# Nanobody substitutions at a loop-rich surface of 5-formyltetrahydrofolate cyclo-ligase

The surface covered by this nanobody consisted mostly of loops. One stretch presented isoleucine and leucine side chains between two glutamates, and beside it lay a few strand residues and a helix end bearing a lysine. The target was 5-formyltetrahydrofolate cyclo-ligase from Pseudomonadota.

Target sequence: MKPDNKKELLRKEMKKKRSSLDNAARNEKSRKIIETLCRTKEFEQSNTVFCYVSYMDEVETNLVINHILRNNLKLYVPKIINNEEMIAIRLSNLSDLEPDKIGILTPKTGEILLEPIDVVITPGLGFTRKCERLGYGRGYYDRWFSKNSVKTKIGVAFEIQITDNLPVEKTDVPMDMLITEKNTINMQ

Starting nanobody: QVQLQESGGGLVQAGGSLRLSCAASGTILRVNKMGWYRQAPGKERELVAGILDSGVTSYADSVKGRFTISRDNAKNTVYLQMNSLKPEDTAVYYCAVFVLLRGSRGRVAFYWGQGTQVTVSS

Computed backbone of the complex, before any changes:
Amino acid sequence: MKPDNKKELLRKEMKKKRSSLDNAARNEKSRKIIETLCRTKEFEQSNTVFCYVSYMDEVETNLVINHILRNNLKLYVPKIINNEEMIAIRLSNLSDLEPDKIGILTPKTGEILLEPIDVVITPGLGFTRKCERLGYGRGYYDRWFSKNSVKTKIGVAFEIQITDNLPVEKTDVPMDMLITEKNTINMQ
Amino acid sequence: QVQLQESGGGLVQAGGSLRLSCAASGTILRVNKMGWYRQAPGKERELVAGILDSGVTSYADSVKGRFTISRDNAKNTVYLQMNSLKPEDTAVYYCAVFVLLRGSRGRVAFYWGQGTQVTVSS
């Protein structure tokens, strides 16, 4: 079976697992993940953060985004500008967020990222205990990592998104650490 | 190793123009992003303009319509055309460059220029 076919089957499985969490469970588990994230040395020492704005079944990022803005850290959020390119764009005020064509909140305009990033908070459908990441299939984060200077790549996921096996391609970028509501895993 | 050569600064009267340039040389496989920051006395360094390898540009609100960023990929050089200069534009301007280093297995490095003074007199 080709790696792309194995990945698509695994994506379907992981989407089903993630959607099985009800809103209360997602909220509670997300809160635990974000609390753990904010206590890491890597995040405590950070001044610049690239963080996704959570959508649907993802680990919810509103608490960490609010924390970053309240503490006057620099926050960048994703913006999809075409089928192949995601950029990081500065977010200084929550009021600047507007839904894009598929409903993901992002600013219409803002400063593009032109500095190293201390921490990237990274979503995904599945992760391994080796910090390998299965994305949504478009390669936005892997390509973005190939163009940017990042100190620490942190994957956030619910424990049910951890899998033992993931087909890995040479262009796939692993995380430096992975945080779930139950565990913190550093890449070996 | 990467070296940045900045040029084009100086003293100019309000309303005048200057063109900054910054050329990257060294063990470069590819230059990804390029741009300019500035720092006025007693203030924090701020982004002035940036340009991605895709051609996407970004400008600070204070310079929109007056400054134009461009790049020459064959020379690994970024330019900032500064028109209608104001005394408020007085600052040290720093080139900022993201580089894929030759032999780096895909590692991207970030470099600052040494800075060039721009002084706009009234």

All structures and changes in binding were computed, and none was measured in the lab. Numbering ran sequentially along each chain rather than by an antibody scheme.

## 1. p.Asp53Val and p.Phe98Lys

Together, p.Asp53Val in CDR2 and p.Phe98Lys in CDR3 were predicted to weaken binding greatly. In the starting design, binder Asp53 formed a salt bridge with target Lys147, although it also sat near the like charge of Glu85. Binder Phe98 rested against target Leu114, Glu115, Asn148 and Ser149. The variant could not be placed reliably, and neither substitution could be blamed individually.

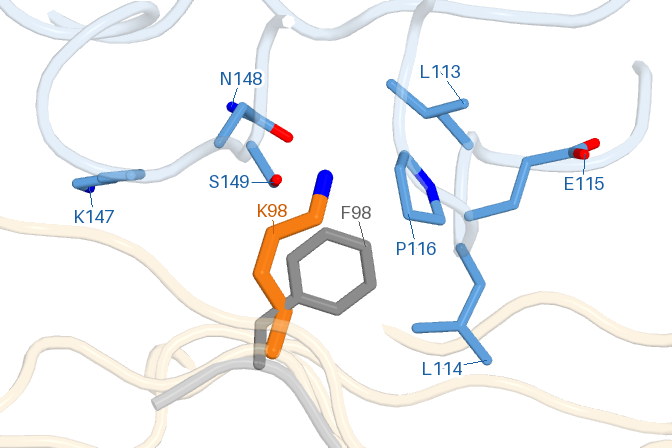
Close-up of p.Phe98Lys laid onto the earlier pose, with the old side chain gray, the new one orange, and target residues including Leu114, Glu115 and Asn148 blue. Each close-up shows one of several predicted models, with close polar atoms joined by dashes; the text follows the consensus of the predictions, so the two can differ.

## 2. p.Leu52Trp

The CDR2 substitution p.Leu52Trp ranked far lower than the starting design. Leucine had made a hydrophobic contact with target Ile112, whereas the tryptophan variant had no dependable binding position. The indole may have been too large for this spot.

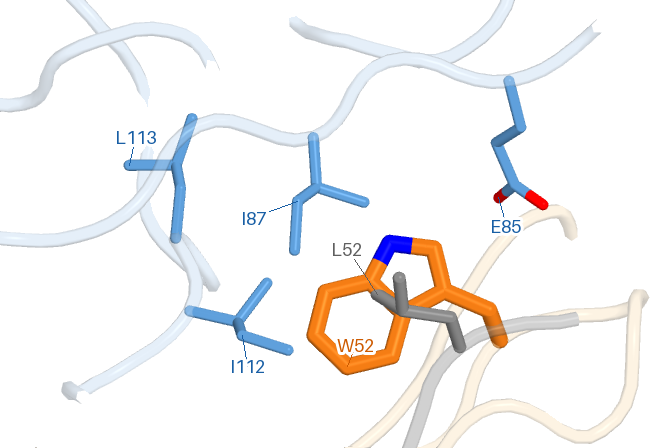
The p.Leu52Trp substitution beside target Glu85, Ile87, Ile112 and Leu113.

## 3. p.Ser58Ile

A large loss of binding was predicted for p.Ser58Ile, also in CDR2. Serine had touched target Ile112 and hydrogen-bonded to its backbone. Isoleucine reached both Ile112 and Leu114 but lacked that bond. Binder Leu52 also lost contact with target Ile112, and binder Asp53 no longer lay near target Glu85, suggesting that the branched side chain had shifted CDR2.

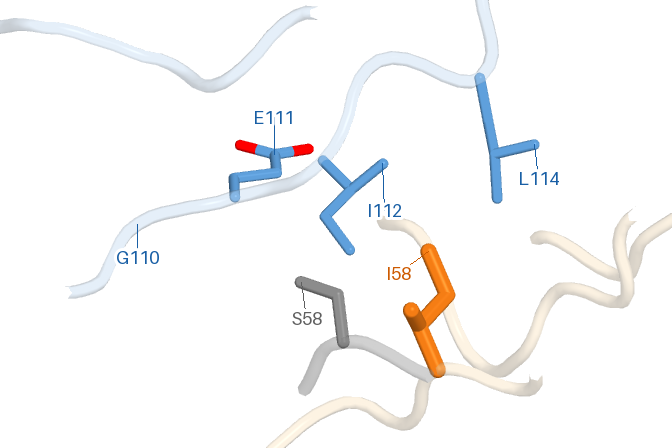
Target Gly110, Glu111, Ile112 and Leu114 around p.Ser58Ile.

## 4. p.Gly35Tyr and p.Ser58Leu

This step paired p.Gly35Tyr in CDR1 with p.Ser58Leu and ranked far lower. Binder Gly35 had only grazed target Leu114, while Ser58 had bonded to the target backbone. No trustworthy complex emerged. Crowding by the tyrosine ring was one possible cause, but its effect could not be separated from that of leucine.

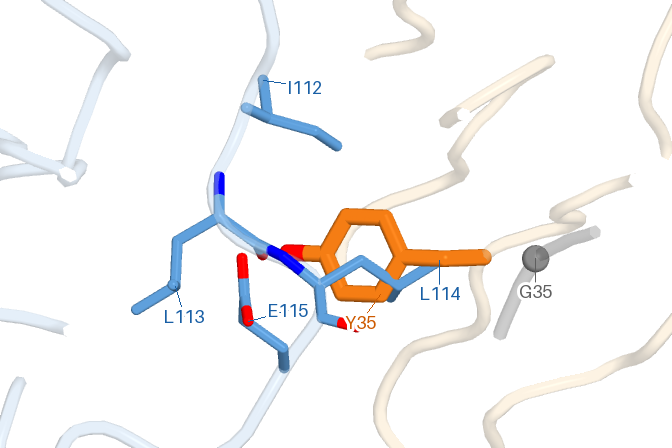
The p.Gly35Tyr substitution laid onto the earlier pose, with target Ile112 through Glu115.

## 5. p.Gly35Pro and p.Gly50Leu

Combining p.Gly35Pro with p.Gly50Leu in CDR2 was predicted to weaken binding severely. Both glycines had lightly brushed target Leu114, and Gly50 also Ile112. The variant's placement was uncertain. The glycines may have left room for the target loop, or proline may have distorted the nanobody backbone.

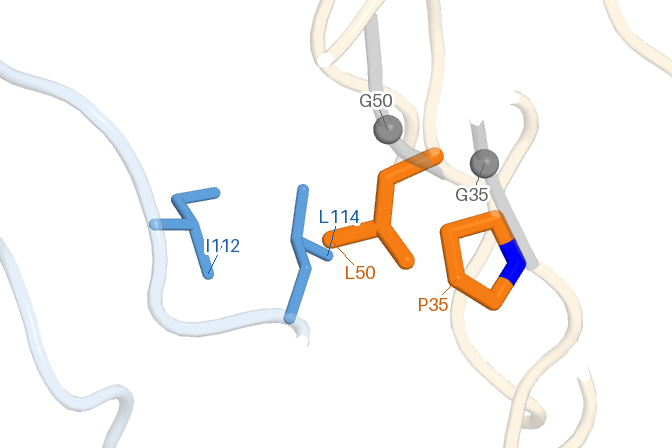
Both p.Gly35Pro and p.Gly50Leu, shown with target Ile112 and Leu114.

## 6. p.Leu52Phe

With p.Leu52Phe, the design ranked far below the running best. As with tryptophan, replacing the leucine that lay against target Ile112 left no reliable pose. The two results suggested that hydrophobicity alone was insufficient here and that an aliphatic shape fitted better than a flat ring.

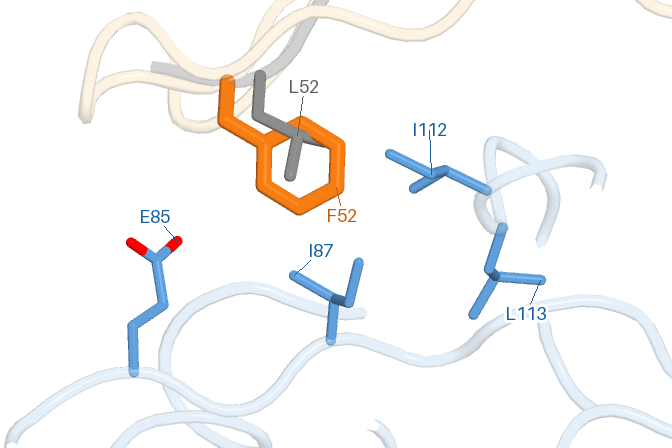
Close-up of p.Leu52Phe with target Glu85, Ile87, Ile112 and Leu113.

## 7. p.Ser58Asp

The substitution p.Ser58Asp was predicted to weaken binding greatly. Yet aspartate kept both the packing and the backbone hydrogen bond to target Ile112, and the only loss was between binder Phe110 and target Glu115. These contacts did not explain so large a drop. An added negative charge near target Glu111 may have contributed.

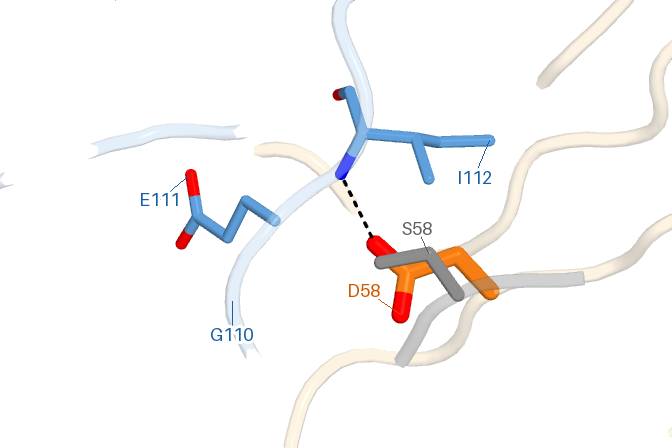
The p.Ser58Asp substitution next to target Gly110, Glu111 and Ile112.

## 8. p.Ile51Val and p.Leu52Asp

The adjacent CDR2 substitutions p.Ile51Val and p.Leu52Asp together ranked far lower. Binder Ile51 had been marginal to the contact with target Ile112, while Leu52 had pressed directly against it. The variant gave no convincing pose. Placing a carboxylate against a hydrophobic residue, near target Glu85, seemed the likelier cause, though it was not tested alone.

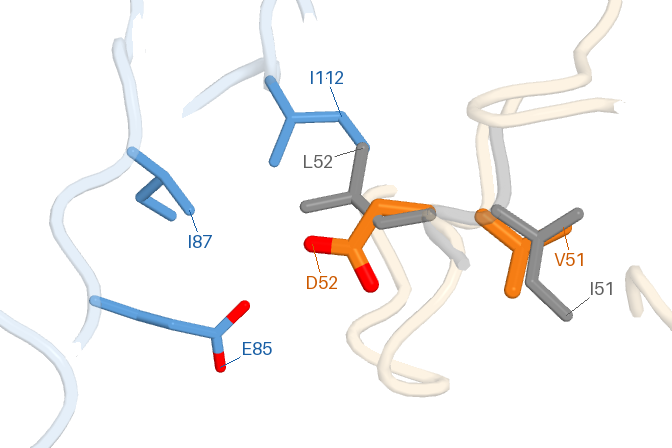
Target Glu85, Ile87 and Ile112 with p.Ile51Val and p.Leu52Asp.

## 9. p.Lys33Leu

Predicted binding fell sharply with p.Lys33Leu in CDR1. Lysine had packed against target Leu114 and hydrogen-bonded to Asn148 and the Leu113 backbone. Leucine retained only the packing, and a new bond from binder Ser58 to the target's Gly110 backbone did not compensate. A bulky nonpolar side chain may have covered polar groups without offering them a partner.

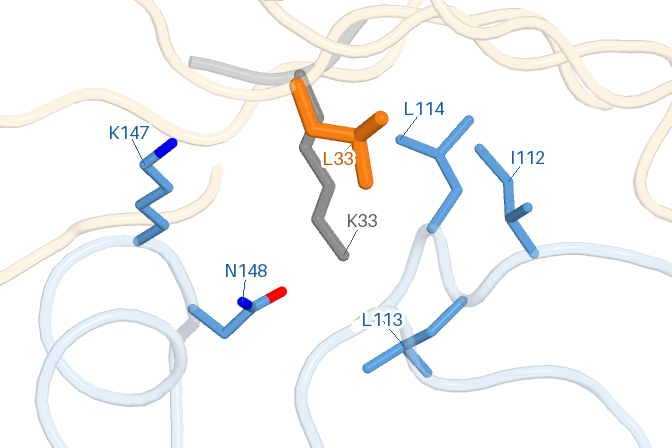
Close-up of p.Lys33Leu with target residues including Leu113, Leu114 and Asn148.

## 10. p.Asn32Leu

The CDR1 substitution p.Asn32Leu was predicted to strengthen binding, and this variant replaced the starting design as the running best. Both asparagine and leucine lay against target Lys147, so no new contact accounted for the gain. Leucine plausibly suited the hydrocarbon stem of that lysine, whose charged tip remained available for a salt bridge.

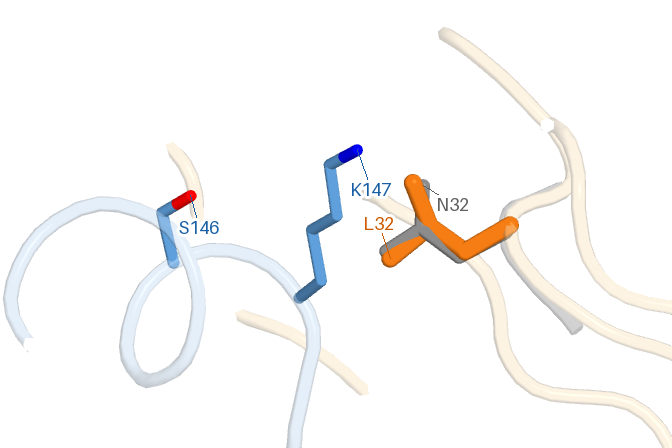
The p.Asn32Leu substitution beside target Ser146 and Lys147.

## 11. p.Lys33Ala and p.Leu100Ile

Added to the Leu32 design, p.Lys33Ala and the CDR3 substitution p.Leu100Ile ranked higher, and both were carried forward. Alanine gave up lysine's two hydrogen bonds and only skimmed target Leu114. Binder Ile100 just reached target Ser146, where leucine had made no consistent contact. The unfavorable approach of binder Asp53 to target Glu85 also disappeared.

Neither substitution could be credited alone, but the Lys33 hydrogen bonds were evidently dispensable in this background. Alanine may have been small enough to avoid the cost that leucine incurred in step 9.

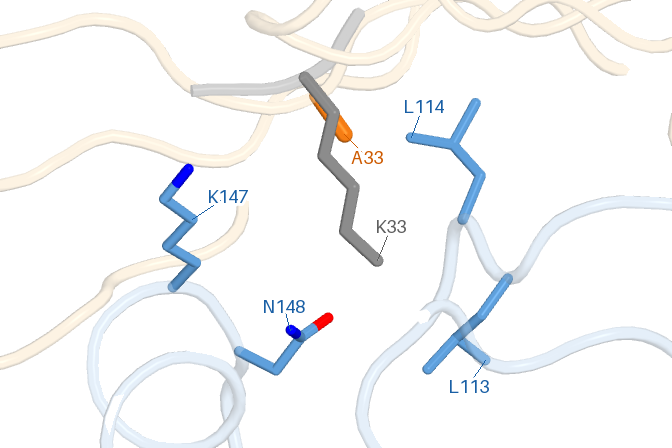
Target Leu113, Leu114, Lys147 and Asn148 around p.Lys33Ala.

## 12. p.Phe98Lys

As a single substitution, p.Phe98Lys was predicted to strengthen binding and joined the running best. Phenylalanine had been lying across target Leu114, Glu115, Pro116 and Ser149. Lysine instead hydrogen-bonded to Asn148 and the Lys147 backbone, at a helix end where free carbonyls can suit a positive donor.

The surrounding contacts rearranged. Binder Tyr37 lost its packing and backbone bond with target Leu114 and, along with binder Trp112, settled against Glu115. Binder Phe110 picked up target Leu114, while binder Leu52 lost a contact with target Ile87.

The same lysine had been part of a large predicted loss in step 1. That variant lacked Asp53, retained Lys33 and predated the other accepted substitutions, any of which might have explained the difference.

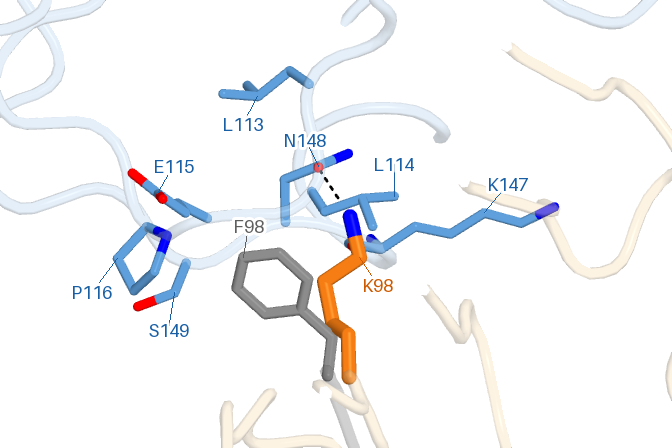
Close-up of p.Phe98Lys with target Leu113 through Pro116 and Lys147 through Ser149.

## 13. p.Lys98His

The p.Lys98His variant ranked lower, so lysine stayed. Histidine touched target Leu114, Glu115 and Asn148 but made neither hydrogen bond. Binder Tyr37 returned from target Glu115 to Leu114, and binder Phe110 and Trp112 lost their recently gained contacts. Extra packing by binder Asp53 and Val108 did not offset this, suggesting that lysine's reach and charged tip mattered.

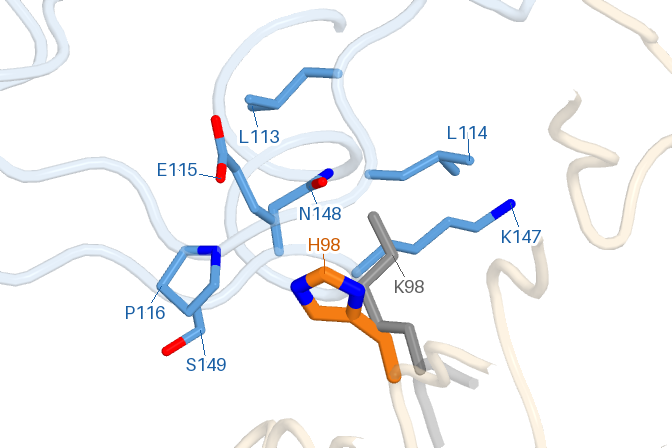
The p.Lys98His substitution with target residues including Leu114, Glu115, Lys147 and Asn148.

## 14. p.Ser58Tyr

Predicted binding was essentially unchanged by p.Ser58Tyr, which was not kept. Tyrosine lost the bond to the target's Ile112 backbone but spread across Gly110, Glu111 and Ile112. The broader contact may have repaid the lost bond, something isoleucine had not managed in the starting background.

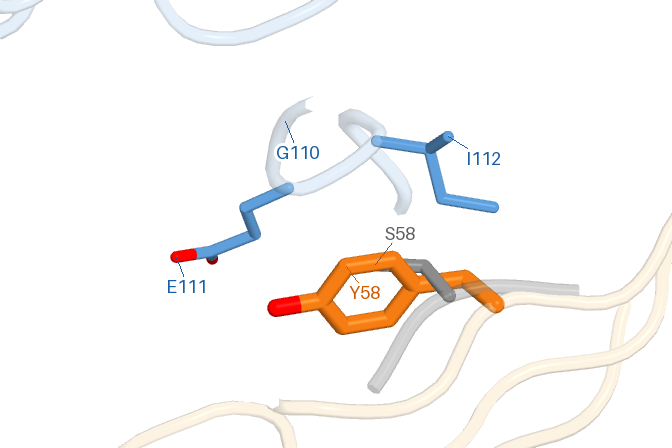
Target Gly110, Glu111 and Ile112 alongside p.Ser58Tyr.

## 15. p.Gly50Lys and p.Lys98Tyr

The combination of p.Gly50Lys and p.Lys98Tyr ranked far below the running best. It put a long, charged side chain where glycine had bordered target Ile112 and Leu114, and removed the lysine that bonded to target Lys147 and Asn148. No reliable arrangement was found, and either change could have been responsible.

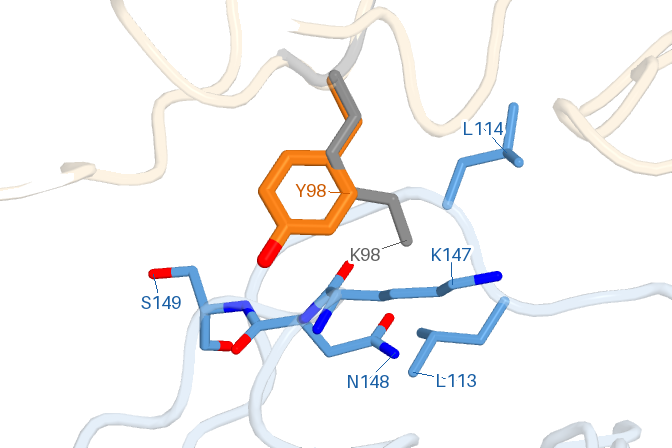
The p.Lys98Tyr substitution laid onto the earlier pose, with target Leu113, Leu114 and Lys147 through Ser149.

## 16. p.Met34Leu

The CDR1 substitution p.Met34Leu ranked about level with the running best and was not adopted. Both side chains made only glancing contact with target Leu114. New hydrogen bonds joined binder Tyr37 to target Glu115 and binder Lys98 to the target's Leu114 backbone, without a clear predicted benefit.

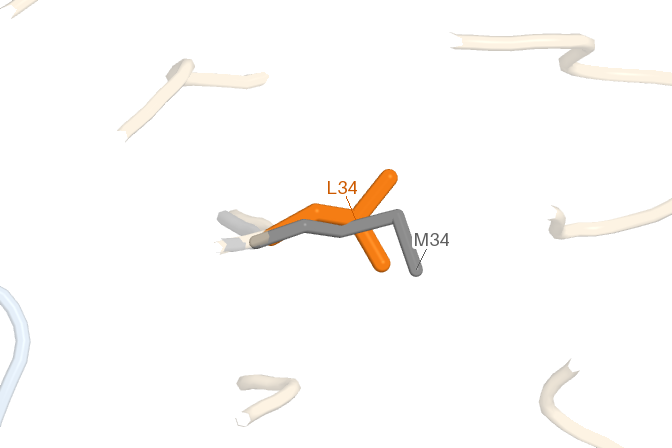
Close-up of p.Met34Leu, with no target residue near enough to be drawn.

## What the predictions favored

The best design came from step 12 and ranked far higher than the start. It carried p.Asn32Leu, p.Lys33Ala, p.Phe98Lys and p.Leu100Ile. Its interface was predicted with confidence, although binder Arg30 sat near the like charge of target Lys147.

Final nanobody: QVQLQESGGGLVQAGGSLRLSCAASGTILRVLAMGWYRQAPGKERELVAGILDSGVTSYADSVKGRFTISRDNAKNTVYLQMNSLKPEDTAVYYCAVKVILRGSRGRVAFYWGQGTQVTVSS

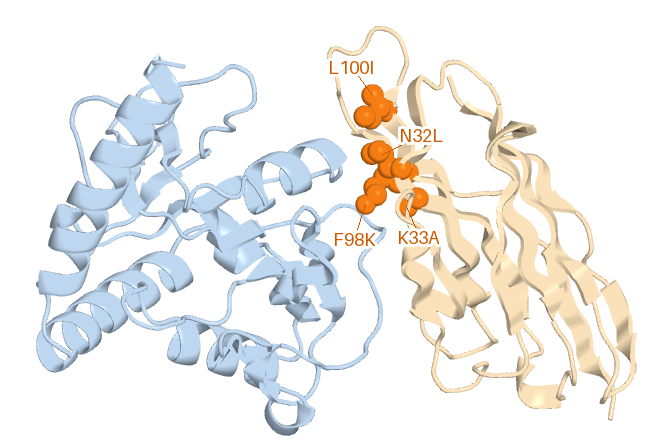
The whole final complex, with the target pale blue, the binder pale orange and the side chains that differ from the start as orange spheres.

Around target Lys147 and Asn148, the predictions favored a mix of nonpolar packing and polar pairing. Binder Leu32 and Val108 supplied the packing, Asp53 the salt bridge and Lys98 the hydrogen bonds. Lys98 was favored in a design that already held Ala33 and Ile100.

Along the target loop from Glu111 to Pro116, the preferred binder used aliphatic Leu47 and Leu52 and aromatic Tyr37, Phe110 and Trp112. Position 58 accepted a backbone-bonding serine or a broadly packing tyrosine, and binder Ser54 bonded to nearby target Glu85. Of these positions, only 52 and 58 were varied.

The predictions argued against aromatic rings at binder position 52, isoleucine or aspartate at 58, leucine at 33 and histidine in place of Lys98. Replacing Gly35, Gly50 or Asp53, or putting aspartate at 52, also looked risky, although that evidence came only from paired substitutions.